Side-chain substitutions in an antibody Fv against a bacterial pleckstrin homology domain

A phenylalanine in a loop just beyond a short, largely hydrophobic helix marks the site considered here, on a pleckstrin homology domain-containing protein from Oxalobacteraceae. The binder is an antibody Fv. Every structure and outcome below reflects a computed picture of the interface, and none comes from an experiment.

The target sequence is: MPVLELTDEALTIRLTLWEKLASFQGNVRIPLRHVRGATDDDGFRGTALGLRAPGTGVPGVISAGTYHKGGDRQFVFMTRGRQPLVIELQDEKWARVILGVPDARAMATRINALAMVPA

The starting design is: VH: QVQLVQSGAEVKKPGSSVKVSCKASGGSFSNSLISWVRQAPGQGLEYLGWIDVEDDETKYNEKFKGRVTITADKSTSTAYMELSSLRSEDTAVYYCARLNFDEDDYDPIIEYWGQGTMVTVSS VL: DVVMTQSPLSLPVTLGQPASISCRSSQSLLLEYGVIFLYWFQQRPGQSPRRLIYKVSNRASGVPDRFSGSGSGTDFTLKISRVEAEDVGVYYCMQGYDDIPTFGQGTKLEIK

Folding the sequences together gives this model.
């Protein structure tokens, strides 16, 4: 499972070797200033991801790689039994990241607390 | 085109260290995983470890227990492997190999190997 | 660690005949996700290794159609449908599920 590391400066997605091979990506570091917000998405469906660049997909089991949807790139790493966490980005090659995590709502709350200033 | 060029052959005494370089050209070096693999004469392949160049994350084969250090220098597009406390059993050809994560590469599992560096440890 | 065991270790083959190399892992290679990170490499005499097959059955770019990979669970096979002189060398399987990959012992293919 990808490990999401969050500091007051950056959000880092650390991948094991097989996760790098499955997604065709190394570790990803995103400055928090490039994070627009995060949400849990309990309505997530694999077909909403768009067209996959080379990566790994087994329906209902794993979706890993860069997906192209509506002119946007999305980094996806979802496995069965995990909750979808959606992280919206700016000034990055991906418009968003979609990760399967144990507690998407808790993680979205932590990301929003560090990345966003309340209106 | 992606190329990996390694430093030249080395002859070392037991107990010393060796540092092998691996210079990459072509593609984005920062979007690379650089692996180090060795082959003792007449033997098979043995994995030493790897570095994710983006953030310098490293993983090492526990067999070497702190004797191996892998680093990367983004400014020169060069990876390094240092093996310390050399023994005669460390005599081998040392290879670097590159997995490029560049999404513009339509074959994202292209793995490129350096030419190899012979390290001879003799007393 | 996952141990990869190849057979045979030496494989003399007549030109134009098929060859088959077996690789067994000491445990299942991530069947839970339906994706198996099992690779095949070729090392011609005096050369660096090169990748032939990734994820069990996918040929790397530039690899001739006569090479094919198959298998599941713990048992994997590399086949060469018709051996050519340029196929001489040592063939290695490798697993990519562990943080540190492991190779099989190698199979030396020779023309008899």
């Amino acid at each position: 499972m990808p490990v999401l590391e969050l500091t007051d400066e950056a959000l880092t997605i650390r991948l094991t070797l097989w996760e790098k091979l499955a997604s065709f990506q190394g570790n990803v570091r995103i400055p928090l200033r490039h994070v627009r917000g995060a949400t849990d998405d309990d309505g997530f469906r694999g077909t909403a991801l768009g067209l996959r660049a080379p990566g790994t997909g087994v329906p209902g089991v794993i979706s890993a790689g860069t997906y192209h949807k509506g002119g946007d790139r999305q980094f996806v790493f979802m496995t069965r039994g995990r909750q979808p966490l959606v992280i919206e980005l700016q000034d990055e090659k991906w418009a968003r990241v979609i990760l399967g995590v144990p507690d998407a709502r808790a993680m979205a709350t932590r990301i929003n607390a560090l990345a966003m200033v309340p209106a | 085109q992606v190329q990996l060029v390694q430093s030249g052959a080395e002859v070392k005494k037991p107990g010393s260290s060796v540092k092998v370089s691996c210079k990459a050209s072509g593609g984005s070096f920062s979007n690379s995983l650089i692996s180090w693999v060795r082959q003792a004469p007449g033997q098979g392949l043995e994995y030493l470890g790897w570095i994710d160049v983006e953030d310098d994350e490293t993983k090492y084969n526990e067999k070497f227990k702190g004797r191996v250090t892998i680093t990367a220098d983004k400014s020169t597009s060069t990876a390094y492997m240092e093996l310390s406390s050399l023994r005669s059993e460390d005599t081998a050809v040392y290879y670097c190999a590159r997995l490029n994560f560049d999404e513009d590469d339509y074959d994202p599992i292209i793995e490129y190997w350096g030419q190899g560096t012979m390290v001879t440890v003799s007393s | 660690d996952v141990v990869m065991t190849q057979s045979p270790l030496s494989l003399p083959v007549t030109l134009g005949q098929p060859a088959s190399i077996s690789c067994r892992s000491s445990q299942s290679l991530l069947l839970e996700y339906g994706v198996i990170f099992l690779y095949w490499f070729q090392q011609r005499p005096g050369q660096s290794p090169r990748r032939l097959i990734y994820k069990v059955s996918n040929r790397a770019s530039g690899v001739p159609d006569r090479f094919s990979g198959s298998g599941s669970g713990t048992d994997f096979t590399l086949k060469i449908s018709r051996v050519e002189a340029e196929d001489v060398g040592v063939y290695y399987c490798m697993q990519g599920y562990d943080d540190i990959p492991t190779f099989g012992q190698g199979t030396k293919l020779e023309i008899k």

Numbering runs sequentially along each chain rather than by an antibody scheme, and binder residues are labelled heavy or light. The loop phenylalanine is target F24, and the helix carries target L17, W18, K20, L21 and A22. In the starting design, which serves as the first lead, CDR-H3 covers the loop, CDR-L1 lies against the helix, and acidic residues of CDR-H2 face target R14, K20 and N27.

The first round combines heavy I109->F in CDR-H3 with light V35->Q in CDR-L1, and is predicted to leave binding about the same. Heavy I109 rests against target F24, which the larger phenylalanine only grazes. Light Q35 meets target T56 as the valine does, and heavy Y106 gains contact with target P54. Small gains and losses may cancel, and neither substitution is kept.

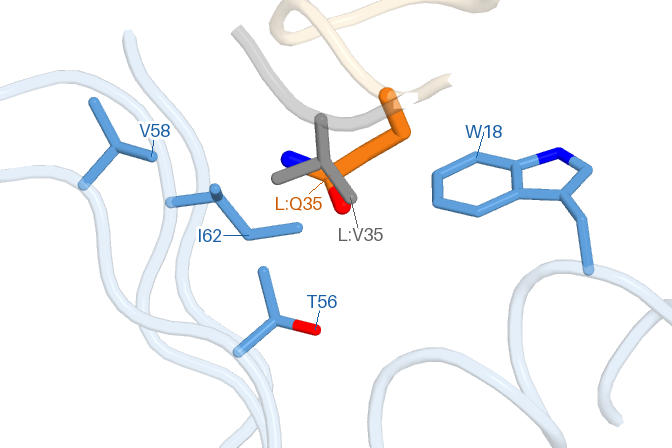
Light V35->Q is shown near target W18, T56, V58 and I62, with the old side chain in gray, the new one in orange and target residues in blue. These views use one predicted model apiece and draw its polar contacts as dashes; only those that persist from model to model count as bonds in the text.

Heavy L33->Y, light F37->L and light V56->A together are predicted to diminish binding sharply. In the current lead, light F37 of CDR-L1 sits against target W18, L21 and A22, heavy L33 of CDR-H1 brushes target L17 and K20, and light V56 has no stable contact. The variant cannot be placed reliably, so lost aromatic packing and crowding by the tyrosine are only possible explanations.

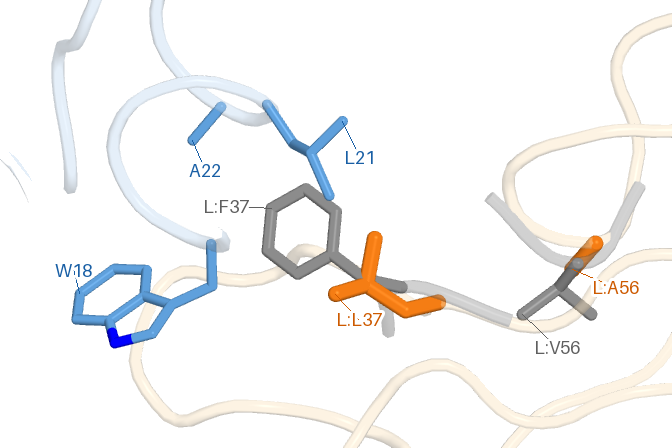
Light F37->L and light V56->A are shown with target W18, L21 and A22.

Pairing heavy E57->Y with heavy F101->N is also predicted to diminish binding greatly. Heavy E57 in CDR-H2 forms salt bridges with target R14 and K20 and a hydrogen bond with target N27, while heavy F101 in CDR-H3 lies across target K20, F24, Q25 and G26. No dependable pose emerges. A charge and a hydrophobic ring are removed at once, so their costs cannot be separated.

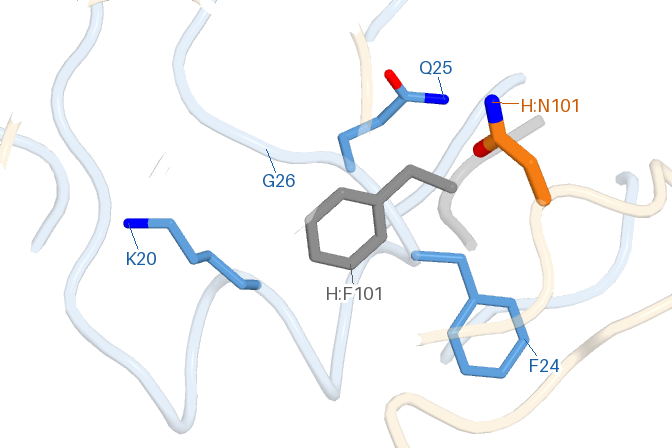
Heavy F101->N is shown with target K20, F24, Q25 and G26, the variant laid onto the earlier design's pose.

The next round makes heavy E103->D and heavy D104->P in CDR-H3, and is predicted to boost binding. The shorter heavy D103 gives up the glutamate's salt bridge with target R73, but heavy D105 takes over that pairing and hydrogen-bonds to target H68. Heavy D104 only skims target R73, whereas the proline rests on target T66. Proline may stiffen the loop in a useful shape, offsetting some lost packing at target K20 and P54, although neither substitution is tested alone. This variant becomes the current lead.

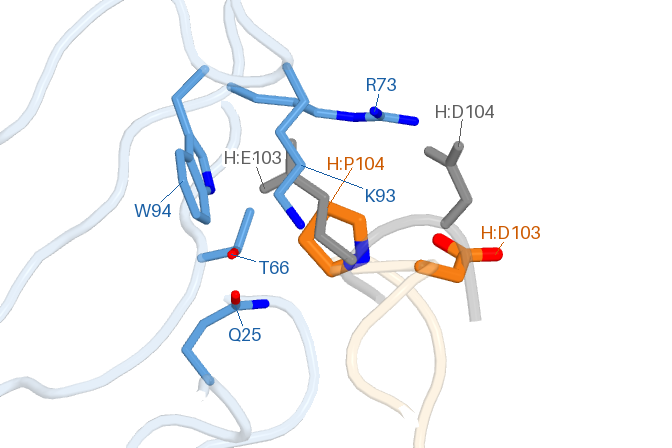
Heavy E103->D and heavy D104->P are shown with target Q25, T66, R73, K93 and W94, the old binder laid onto the new pose.

On its own, heavy D55->H is predicted to diminish binding severely. In the current lead, this CDR-H2 aspartate pairs with target R14 and hydrogen-bonds to target N27. The histidine variant has no trustworthy pose, plausibly because a bulkier, mostly neutral ring cannot replace a carboxylate beside an arginine.

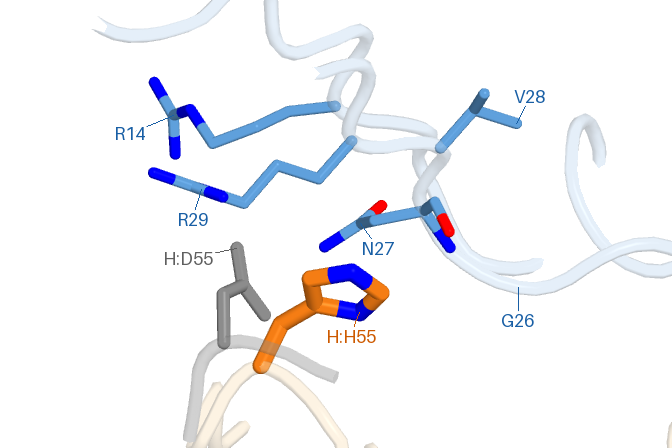
Heavy D55->H is shown with target R14, G26, N27, V28 and R29.

Heavy D52->N with light Y33->F is predicted to diminish binding. Heavy D52 in CDR-H2 makes a salt bridge with target K20 and hydrogen bonds with the backbone and side chain of target N27, while the neutral asparagine hardly reaches either residue. In CDR-L1, light F33 keeps the tyrosine's contacts with target W18, I62 and T79 but exchanges target V61 for M1. The lost polar contacts seem the likelier cause, though either substitution could contribute.

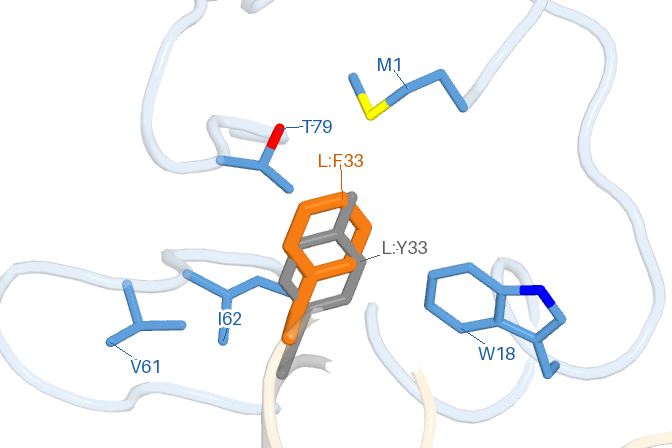
Light Y33->F is shown with target M1, W18, V61, I62 and T79.

At the same position, heavy D52->L alone is predicted to diminish binding as well. Leucine lies against target K20, G26 and N27 but can form neither the salt bridge nor the hydrogen bonds. Nonpolar contact by itself appears to be a poor exchange on this polar patch, and the aspartate stays.

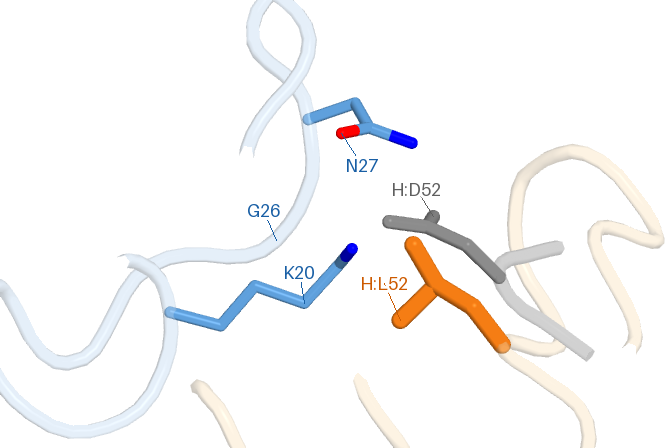
Heavy D52->L is shown with target K20, G26 and N27.

The round joining heavy N31->E to light F37->A is predicted to diminish binding. In CDR-H1, the glutamate turns a glancing contact with target K93 into a salt bridge. The alanine, however, loses the ring's contacts with target W18, L21 and A22, and light Y33 slips off target V61. Uncovering the hydrophobic helix probably costs more than the new ion pair returns.

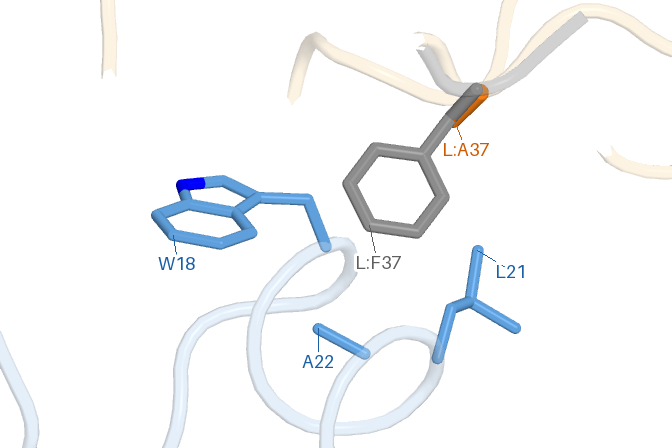
Light F37->A is shown with target W18, L21 and A22.

Heavy F101->D is predicted to diminish binding drastically. The ring covers target F24, Q25 and G26 in the current lead, and with aspartate there the complex has no reliable arrangement. This single substitution suggests that the loop favors a broad nonpolar partner over a small charge that is costly to bury.

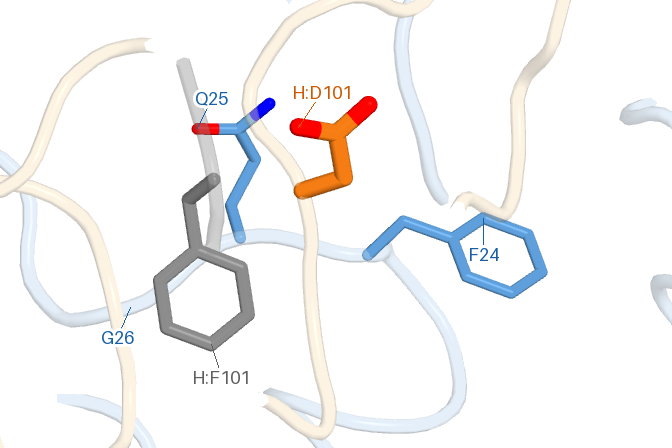
Heavy F101->D is shown with target F24, Q25 and G26.

Heavy I109->E, further along CDR-H3, is predicted to boost binding. The isoleucine contacts target L21 and F24, whereas the glutamate lies against target P54 in a shifted pose. Heavy E54 gains a salt bridge with target K20 and a hydrogen bond to the backbone of target N27, a bond that heavy D52 loses, and heavy L33 moves from target K20 to L17. Since the new glutamate forms no salt bridge with the target, the benefit may come from this wider resettling. The substitution is carried forward.

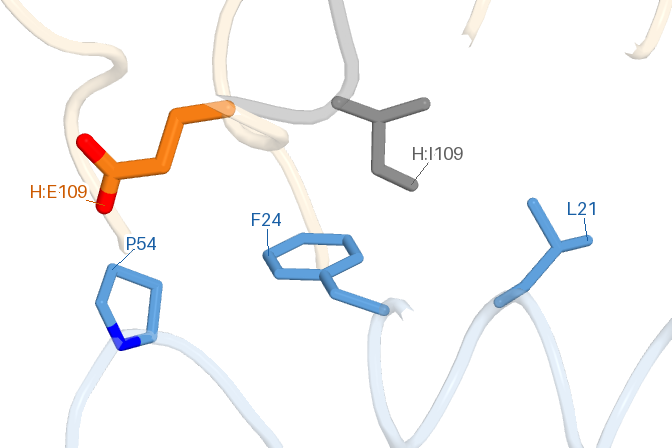
Heavy I109->E is shown with target L21, F24 and P54.

Made together, heavy D52->Y, heavy L99->V and heavy P104->Q are predicted to boost binding. The tyrosine trades the salt bridge with target K20 for packing on target K20 and N27 and a hydrogen bond to the latter's backbone. In CDR-H3, heavy V99 loses a faint contact with target L21, and heavy Q104 meets target R73, whereas the proline by now lies on target K93. Heavy E54 loses its salt bridge, but heavy D102 gains hydrogen bonds to the backbone of target F24 and G26, and contact with target W94. A closer fit along the loop may explain the result, though no single substitution can be credited. All three enter the current lead.

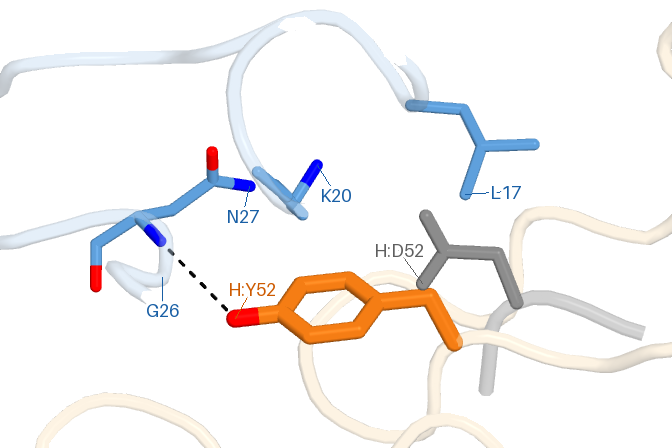
Heavy D52->Y is shown with target L17, K20, G26 and N27.

Heavy L33->D with heavy F101->L is predicted to diminish binding steeply. Heavy L33 touches target L17, and heavy F101 now spans target K20, L21, F24, Q25 and G26. The variant's placement is too uncertain to read. A charge beside target L17 may be unfavorable, and leucine may fail to fill the space left by the ring.

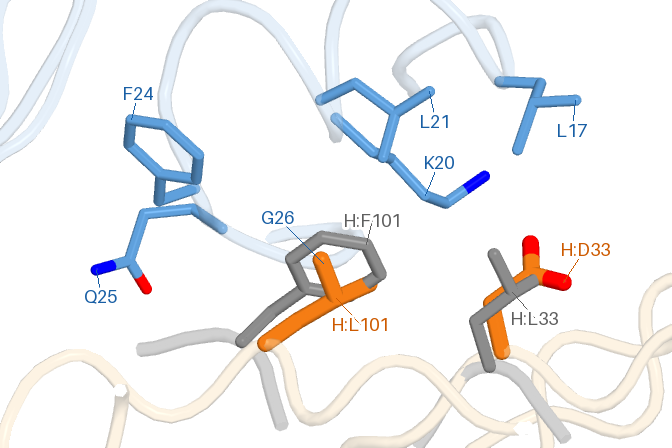
Heavy L33->D and heavy F101->L are shown with target L17, K20, L21, F24, Q25 and G26.

Combining heavy P108->L and light F37->Y is predicted to diminish binding by a wide margin. In CDR-H3, the leucine loses the proline's contact with target F24. The tyrosine hydrogen-bonds to the backbone of target W18 and A22 but no longer covers target L21. The pose shifts, and heavy Y52 and heavy D102 lose their bonds to the backbone of target N27 and F24, respectively. New polar contacts, including those of heavy E57 with target K20 and N27, apparently do not make up for the disturbed fit.

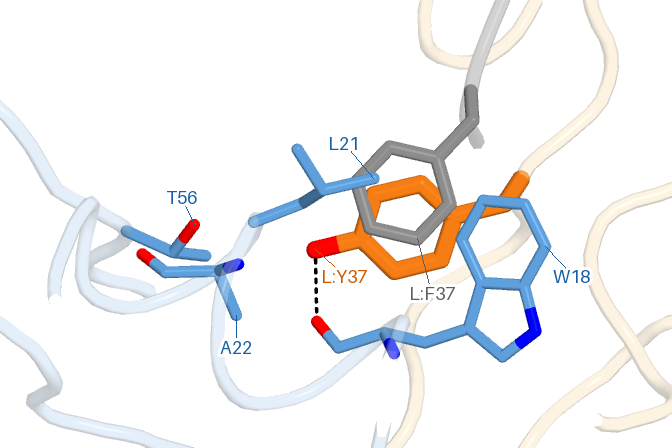
Light F37->Y is shown with target W18, L21, A22 and T56.

A round of heavy Y52->L, heavy D102->E and heavy E111->N is predicted to diminish binding. In an altered pose, heavy L52 contacts target L17 instead of K20 and N27. Heavy E102 merely grazes target F24, abandoning the aspartate's network with target F24, Q25, G26, K93 and W94. Heavy position 111 has no lasting contact in either form, so the other two substitutions are the more likely causes.

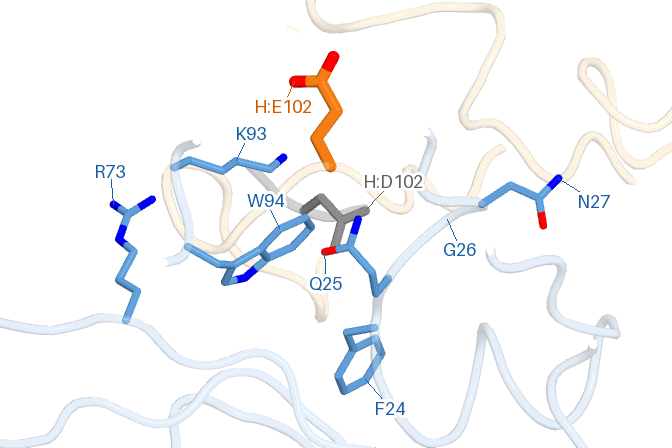
Heavy D102->E is shown with target F24, Q25, G26, N27, R73, K93 and W94.

By itself, heavy D102->M is predicted to diminish binding. Methionine preserves the main-chain hydrogen bond with target F24 and the packing on target W94, but loses the contact with target Q25 and the bonds to target G26 and K93. A short carboxylate seems better suited to accepting a hydrogen bond from this stretch of backbone.

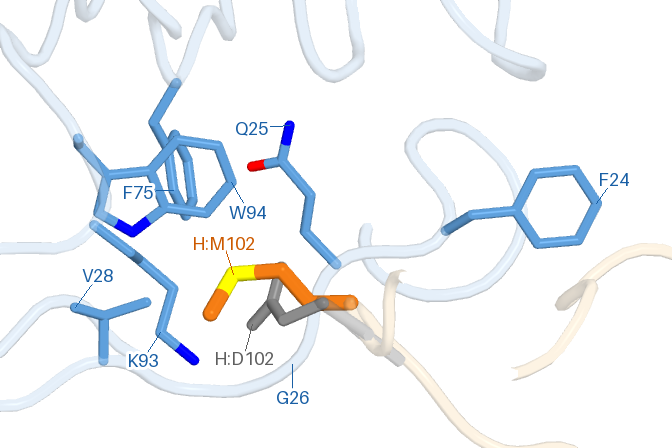
Heavy D102->M is shown with target F24, Q25, G26, V28, F75, K93 and W94.

The best design overall is the lead from the eleventh round, carrying heavy D52->Y, L99->V, E103->D, D104->Q and I109->E with an unchanged light chain. Together these substitutions are predicted to boost binding greatly over the start, although the modelled interface is only moderately confident.

Its sequence is: VH: QVQLVQSGAEVKKPGSSVKVSCKASGGSFSNSLISWVRQAPGQGLEYLGWIYVEDDETKYNEKFKGRVTITADKSTSTAYMELSSLRSEDTAVYYCARVNFDDQDYDPEIEYWGQGTMVTVSS VL: DVVMTQSPLSLPVTLGQPASISCRSSQSLLLEYGVIFLYWFQQRPGQSPRRLIYKVSNRASGVPDRFSGSGSGTDFTLKISRVEAEDVGVYYCMQGYDDIPTFGQGTKLEIK

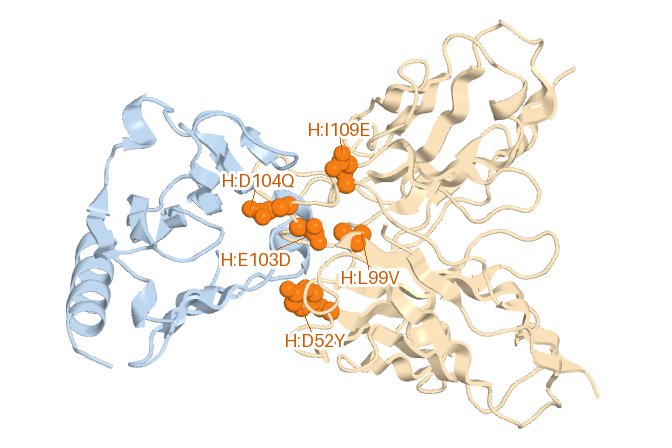
The whole final complex is shown with the target in pale blue, the binder in pale orange and the side chains that differ from the start as orange spheres.

The predictions favor a binder that covers the target's helix and adjoining loop with aromatic rings: heavy F101 across target K20, L21 and F24 to G26, and light F37 against target W18, L21 and A22. Around them, light Y33 packs near target W18, heavy L33 and W50 cover target L17, and heavy P108 meets target F24. At heavy position 109, beside target F24 and P54, glutamate is preferred to isoleucine.

Along the polar part of the site, they favor aspartate at heavy position 102 and a side chain at heavy position 52 that can both engage target K20 and hydrogen-bond to target N27, as tyrosine does in the final design. Single substitutions argue against aspartate at heavy 101, leucine at heavy 52, methionine at heavy 102 and, at least in the earlier pose, histidine at heavy 55. Every variant that replaces heavy F101 or light F37 is predicted to bind less well, even where it adds a salt bridge or hydrogen bond, although light F37 is only ever changed alongside other residues.